# A nanobody against an OmpR/PhoB-type domain-containing protein from Micromonospora

Target sequence: MALGRLVVDQQRQQVSWAGQVLPLTRLERDVLAALASPPLRVWTYQQLYERVWGADYLEDAAAVRSTVKRLRAKLRDANATVAVESARGVGYSLVDANSHGRH

Starting nanobody, numbered sequentially along the chain: QVQLQESGGGLVQAGGSLRLSCKASGITVSGYLMTWYRQAPGKERELVALILTNGKTYTVDSVKGRFTISRDNVQNTVYLEMNNLKPEDTAVYYCNAQDRKGILEYWGQGTQVTVSS

Here is the predicted structure of the unmutated complex.
Amino acid sequence: MALGRLVVDQQRQQVSWAGQVLPLTRLERDVLAALASPPLRVWTYQQLYERVWGADYLEDAAAVRSTVKRLRAKLRDANATVAVESARGVGYSLVDANSHGRH
Amino acid sequence: QVQLQESGGGLVQAGGSLRLSCKASGITVSGYLMTWYRQAPGKERELVALILTNGKTYTVDSVKGRFTISRDNVQNTVYLEMNNLKPEDTAVYYCNAQDRKGILEYWGQGTQVTVSS
Repeated sequence: MALGRLVVDQQRQQVSWAGQVLPLTRLERDVLAALASPPLRVWTYQQLYERVWGADYLEDAAAVRSTVKRLRAKLRDANATVAVESARGVGYSLVDANSHGRH
Repeated sequence: QVQLQESGGGLVQAGGSLRLSCKASGITVSGYLMTWYRQAPGKERELVALILTNGKTYTVDSVKGRFTISRDNVQNTVYLEMNNLKPEDTAVYYCNAQDRKGILEYWGQGTQVTVSS
């Protein structure tokens, strides 16, 4: 999968941007990997929670939102041109910020 | 076999209105996350609006107040009502259905909307 210069290496449990390994926790990495497969699609809180935490979603998105908040900060720190876009009250999608304009 | 059939696209002048329809067969729209996406030439597909199984809706900020998604469970159809159309709304509009867990996903063929100035 390629959106911008993001590379997901499942065997090394690493994600990199432009050759730079991102300092992601396991949960942050797994959320980003889910959003990237496929990108440009809305992933609901339930879908992300069940994929990443491996448990039934109990209508509480706090863990997903908290993980995305930390993930966003790390993408900004790496100057990544991909962004995690919110569909408020629904979920998230991974987008290329340059192709979607003003972010 | 699941099928989503979009209709209602066409050519309209800026400021005009269109209503898109997505008629489903093989699924019941009230049991799926129903979403409209659009893709303009040379751009990536982007979210426009969605309606959850519980009837809650979301629209992206760029079309908020102009576009409304709705669902008719008797007709098994999802609508996108588009008002005050602008040239930047020009795109192919796609209907998408996902089950609650995101395991099953279906796409329509798309309908062209062209807004002239």

All structures and binding effects described here come from computation, and none has been measured.

## Leucine 52 to phenylalanine

The binder's Leu52, in CDR2, rests against Val90 on a target strand. Changing it to phenylalanine is predicted to be strongly deleterious. The mutant cannot be placed reliably on the target, perhaps because a rigid ring does not fit the leucine's space.

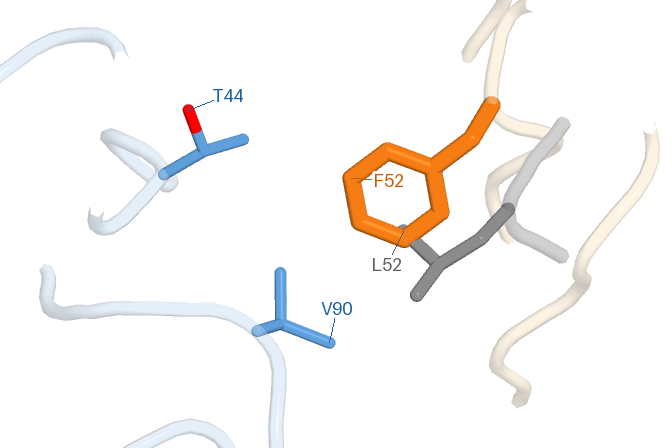
Leucine 52 (gray) to phenylalanine (orange), with target Thr44 and Val90 (blue). Each close-up shows one of several predicted models, with close polar atoms joined by dashes; the text goes by what most predictions agree on, which may be fewer bonds.

## Leucine 50 to methionine

Also in CDR2, Leu50 lies against the target's Val42 and Val90. With methionine, predicted affinity falls. The binding mode becomes uncertain; a flexible, unbranched chain may fill this hydrophobic patch less firmly.

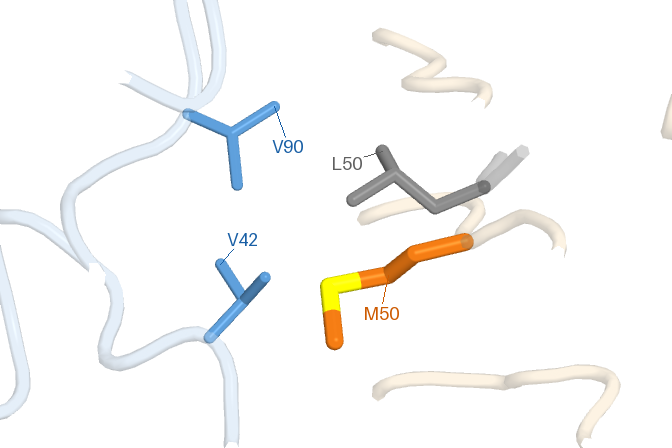
Leucine 50 to methionine, with target Val42 and Val90.

## Tyrosine 58 to tryptophan

Tyr58 of CDR2 covers the target's Ala87 and Arg88. Tryptophan is predicted to be neutral, and the starting sequence remains the working design. The new ring touches only Ala87, which suggests that another aromatic can serve without reproducing every contact.

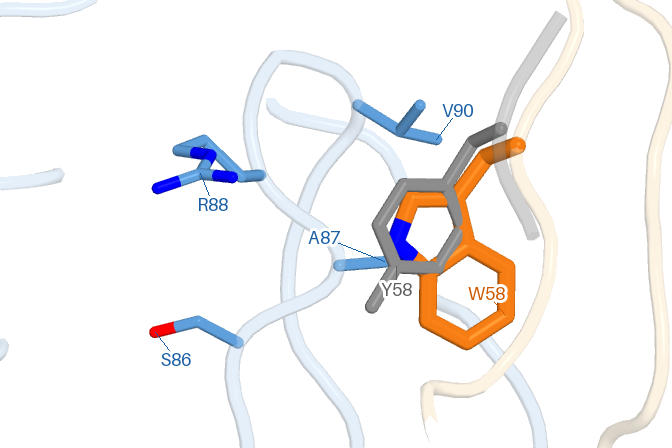
Tyrosine 58 to tryptophan, with target Ala87, Arg88 and Val90.

## Leucine 52 to tyrosine

This mutant replaces the leucine touching target Val90 with a hydroxyl-bearing ring. Predicted affinity falls sharply. As with phenylalanine, no dependable complex emerges, again hinting at a poor fit for aromatics.

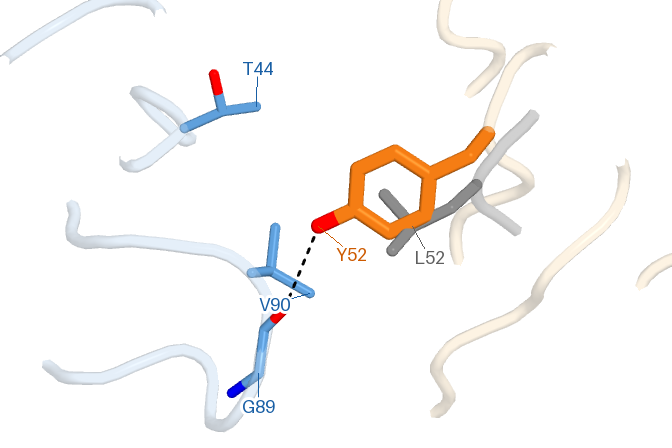
Leucine 52 to tyrosine, with target Thr44, Gly89 and Val90.

## Leucine 50 to isoleucine

Leu50, against target Val42 and Val90, is exchanged for its isomer. The substitution is predicted to be beneficial and enters the working design. Ile50 keeps both valines, although the binder's Leu47 loses Val42. The contacts do not explain the gain; branching nearer the backbone may simply fit better.

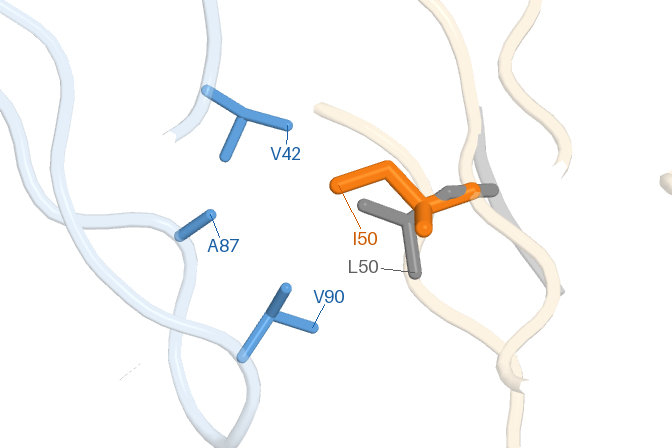
Leucine 50 to isoleucine, with target Val42, Ala87 and Val90.

## Tyrosine 58 to isoleucine

In the working design, Tyr58 reaches target Val90 as well as Ala87 and Arg88. Isoleucine here is predicted to be very harmful. The mutant has no trustworthy docked position. Since tryptophan is tolerated, the site probably needs a broad, flat side chain more than hydrophobicity alone.

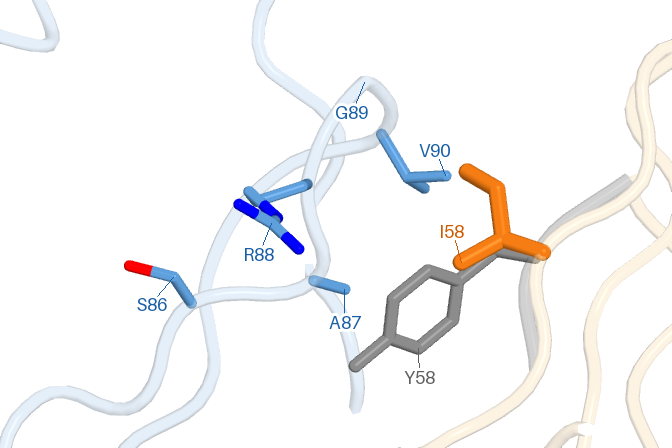
Tyrosine 58 to isoleucine, laid onto the earlier design's pose, with target Ala87, Arg88 and Val90.

## Glutamate 105 to aspartate

CDR3's Glu105 forms a salt bridge with Arg41 in a target loop. Predicted affinity rises with aspartate, which is carried forward. The bridge survives, and the backbone of the binder's Asp99 gains a hydrogen bond to Gln47 on a target helix. The shorter acid may draw CDR3 closer.

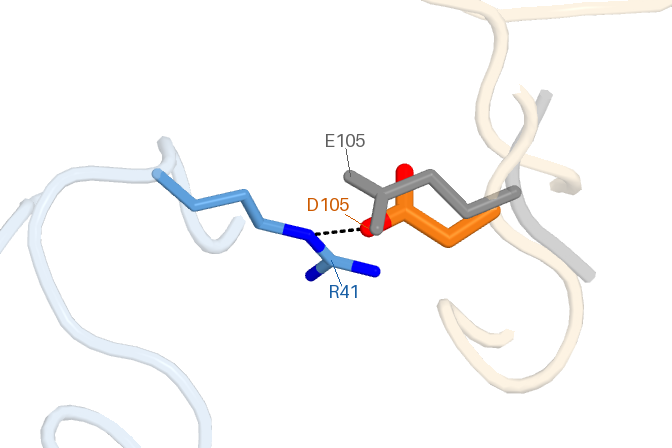
Glutamate 105 to aspartate, with target Arg41.

## Glycine 102 to alanine

Gly102 in CDR3 hydrogen-bonds through its backbone to target Arg41. Adding a methyl group is predicted to be harmless but no improvement, so glycine stays. Ala102 loses that bond and only grazes target Gln47. New contacts may compensate: the binder's Ile103 and Asp105 settle against target Trp43 and Arg41 respectively, and its Glu44 bonds to target Ser99.

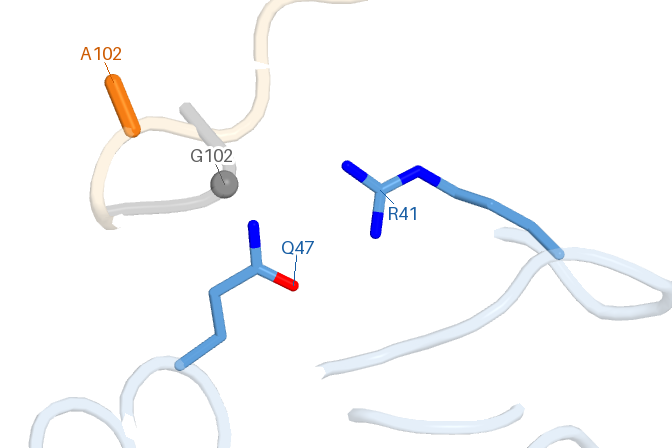
Glycine 102 to alanine, with target Arg41 and Gln47.

## Lysine 101 to serine

Lys101 of CDR3 pairs with target Glu50 in the starting complex, but by now only brushes Glu50 and Gln47. Serine is predicted to be helpful and joins the working design.

Ser101 itself just skims target Trp43 and Gln47. Elsewhere, the binder's Arg100 gains a backbone hydrogen bond to target Gln46, Asp105 lies closely against target Arg41, and Glu44 meets target Asp96. Removing a long, underused side chain plausibly lets its neighbors seat better.

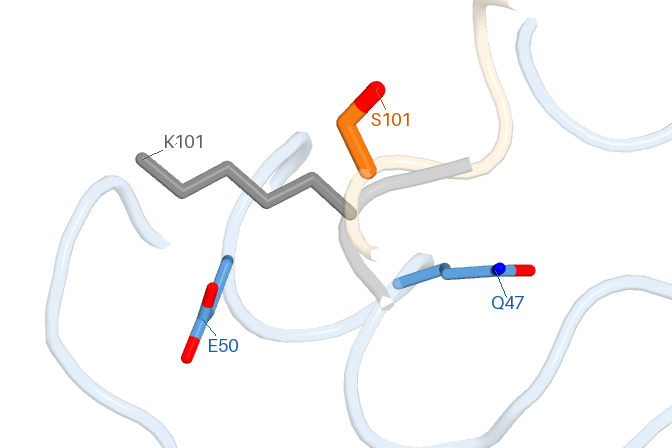
Lysine 101 to serine, with target Gln47 and Glu50.

## Arginine 100 to glycine

CDR3's Arg100 grips the target helix, lying along Gln46, forming a salt bridge with Glu50 and bonding through its backbone to Gln46 and Gln47. Removing the side chain is predicted to be deleterious. Gly100 retains only faint contact with Gln47, while the binder's Leu33 and Trp107 lose target Thr44 and Arg41 respectively. The arginine probably anchors the loop as well as supplying charge.

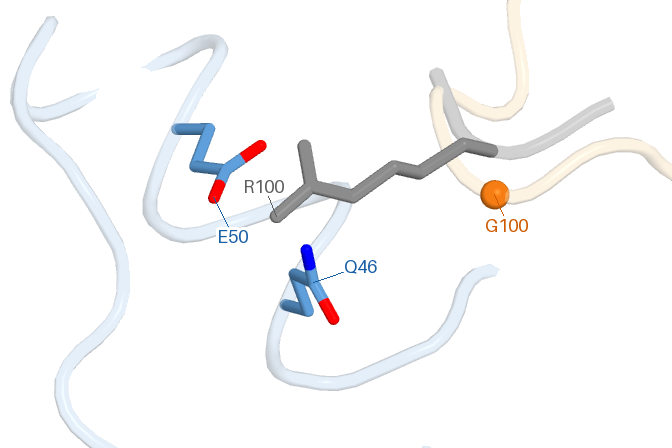
Arginine 100 to glycine, with target Gln46 and Glu50.

## Isoleucine 50 to tyrosine

Ile50 sits against target Val42 and Val90. Tyrosine in its place makes predicted affinity fall steeply. No convincing complex is found, and the ring is likely too large for a site that favors a compact, branched chain.

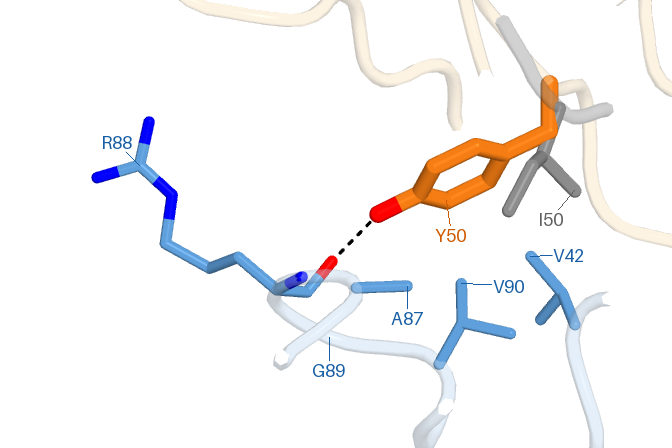
Isoleucine 50 to tyrosine, with target Val42, Ala87 and Val90.

## Threonine 35 to tyrosine

Thr35, in CDR1, makes only glancing contact with target Val42. The tyrosine mutant is predicted to be severely deleterious. Its placement is unreliable, suggesting that the threonine's light contact does not mean there is room for a ring.

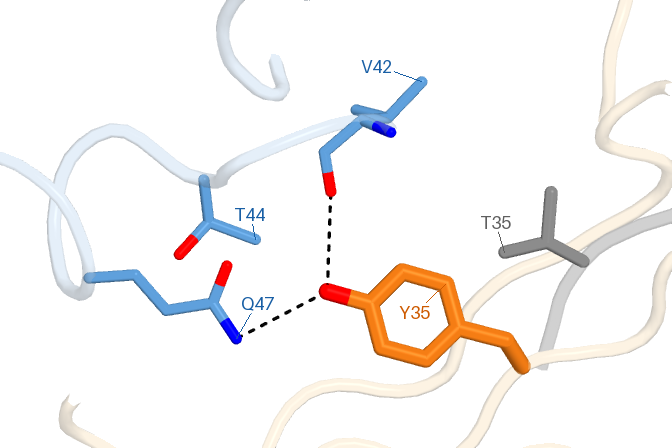
Threonine 35 to tyrosine, with target Val42, Thr44 and Gln47.

## Tyrosine 58 to glutamine

Here a polar chain replaces the ring covering target Ala87, Arg88 and Val90. The change is predicted to be harmful. Gln58 touches Arg88 and hydrogen-bonds to its backbone, but gives up Ala87 and Val90. The binder's Leu33 also loses target Thr44, and Arg100 its bond to target Gln46. The new bond apparently cannot replace an aromatic surface.

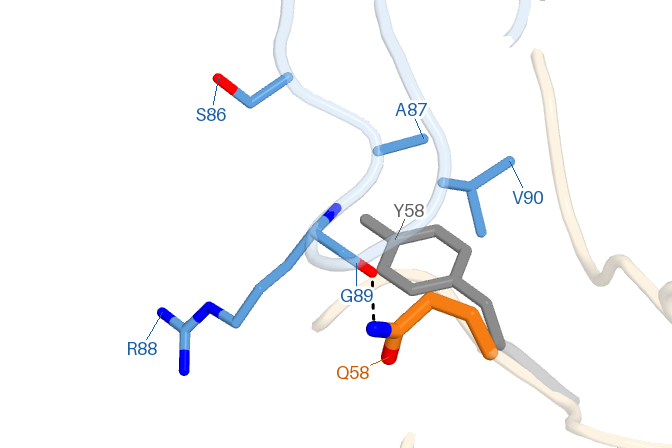
Tyrosine 58 to glutamine, with target Ala87, Arg88 and Val90.

## Leucine 33 to tyrosine

Leu33 of CDR1 leans on target Thr44. Predicted affinity falls a long way with tyrosine. Tyr33 keeps Thr44, reaches target Gln47 and hydrogen-bonds to target Gln46, and the binder's Leu47 regains target Val42. However, Ile50 loses that valine, and framework Glu44 and Arg45 lose target Asp96 and Leu40 respectively. The ring may win its local contacts by tilting the whole nanobody.

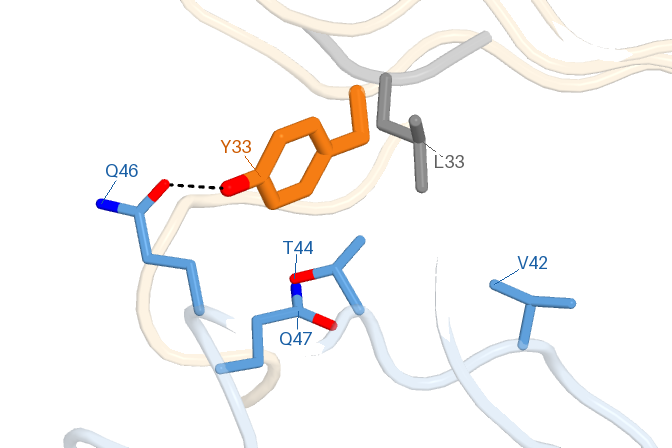
Leucine 33 to tyrosine, with target Thr44, Gln46 and Gln47.

## Serine 101 to arginine

Ser101 sits at the edge of contact with target Trp43 and Gln47. Arginine is predicted to be deleterious. It forms a salt bridge with target Glu50, but the binder's Arg100 loses its bond to target Gln46, and Asp105 and Trp107 no longer press against target Arg41. The added bulk seems to cost more than the charge pair returns.

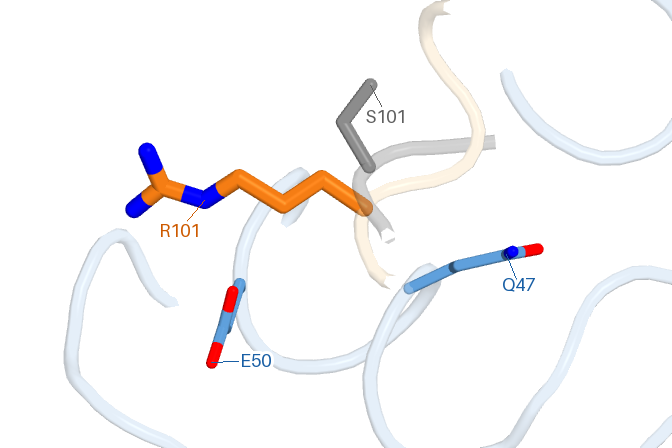
Serine 101 to arginine, with target Gln47 and Glu50.

## Serine 101 to asparagine

The same serine, lightly touching target Trp43 and Gln47, becomes an uncharged amide. Predicted affinity falls. Asn101 makes the same faint contacts, yet the binder's Arg100 loses its bond to target Gln46 and Trp107 leaves target Arg41. Lysine, arginine and asparagine all trail serine, so size probably matters more than charge.

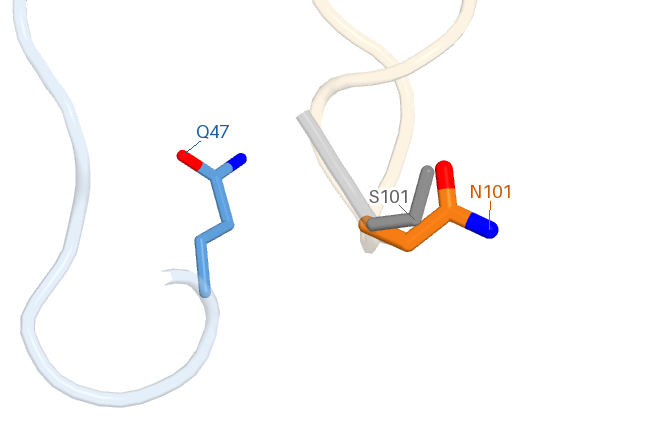
Serine 101 to asparagine, with target Gln47.

## Leucine 52 to isoleucine

Leu52, against target Val90, receives the substitution made earlier at position 50. The result is predicted to be highly harmful. Ile52 holds no lasting contact, and the binder's Arg100 loses its bond to target Gln46, although Asp61 gains a salt bridge with target Arg88. With both aromatics also disfavored, this site appears to need leucine's particular reach and shape.

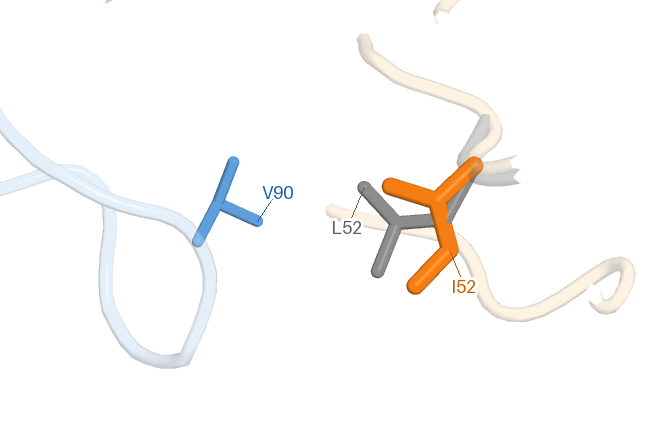
Leucine 52 to isoleucine, with target Val90.

## Glycine 102 to aspartate

This mutant puts an acid on the glycine whose backbone bonds to target Arg41. A large fall in predicted affinity follows. The backbone of Asp102 bonds to target Gln47 instead, while the binder's Leu33 loses target Thr44 and Tyr58 loses target Arg88 and Val90. Alanine is tolerated, so aspartate's greater size or its charge may be what shifts the binder.

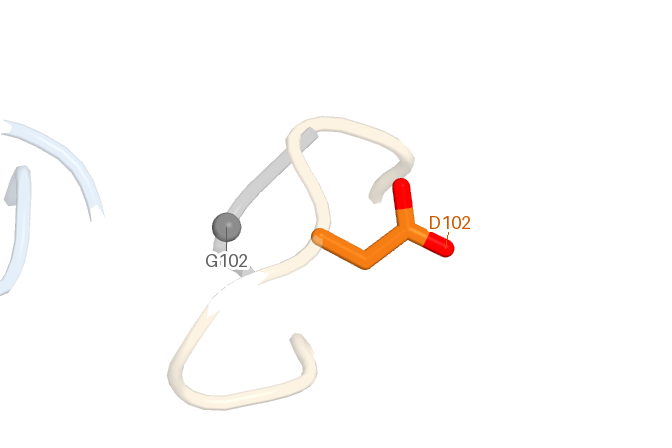
Glycine 102 to aspartate, with the old binder laid onto the new pose and no target residue close enough to draw.

## Asparagine 96 to tyrosine

Asn96, at the base of CDR3, has only marginal contact with target Arg41. Tyrosine is predicted to be strongly deleterious. Tyr96 lies against Arg41 and the binder's Leu47 regains target Val42, but framework Tyr37 loses Arg41, and Glu44 and Arg45 lose target Asp96 and Leu40 respectively. The new ring likely displaces an established partner of the arginine and unsettles the framework nearby.

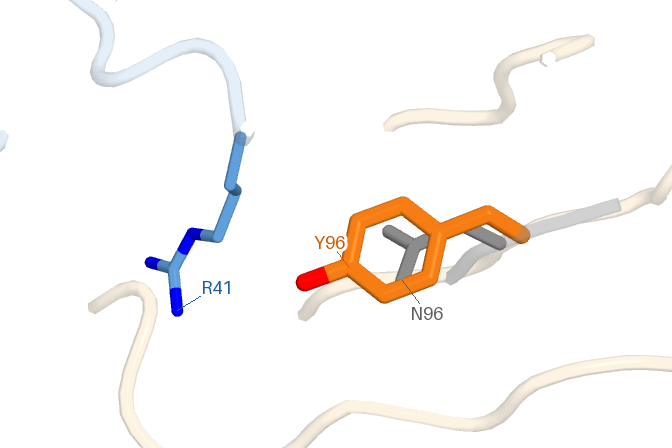
Asparagine 96 to tyrosine, with target Arg41.

## The final design

The best design carries leucine 50 to isoleucine, glutamate 105 to aspartate and lysine 101 to serine. Its predicted affinity is far above that of the starting nanobody, and its interface is modelled with confidence.

Final sequence: QVQLQESGGGLVQAGGSLRLSCKASGITVSGYLMTWYRQAPGKERELVAIILTNGKTYTVDSVKGRFTISRDNVQNTVYLEMNNLKPEDTAVYYCNAQDRSGILDYWGQGTQVTVSS

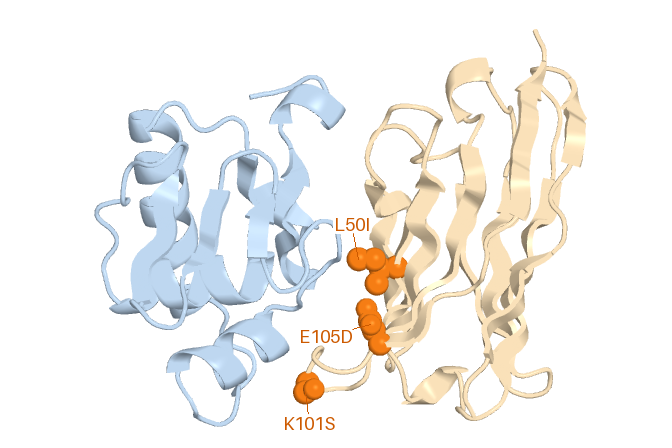
The whole final complex, with the target in pale blue, the binder in pale orange and the substituted side chains as orange spheres.

## What the predictions favor

The target's Arg41 is the hub of the modelled interface. The binder surrounds it with Tyr37, Gln98, Trp107, the backbone of Gly102 and an acid at 105, preferably aspartate. Framework Glu44 and Arg45 hold the adjacent target Leu40. These roles are read from the models, as the framework and Gln98 go unvaried.

Around target Val42 and Val90, the predictions favor closely fitted aliphatic side chains: isoleucine at binder position 50 and leucine at 52. Position 58 wants an aromatic over target Ala87, and Leu33 suits target Thr44.

On the target helix, Gln46, Gln47 and Glu50 are best served by the binder's Arg100, followed by a small serine at 101 and glycine or alanine at 102.

The predictions argue against tyrosine at binder positions 33, 35, 50, 52 and 96, larger side chains at 101, and aspartate at 102. An added hydrogen bond or salt bridge is a poor trade here when it comes with the loss of contacts elsewhere.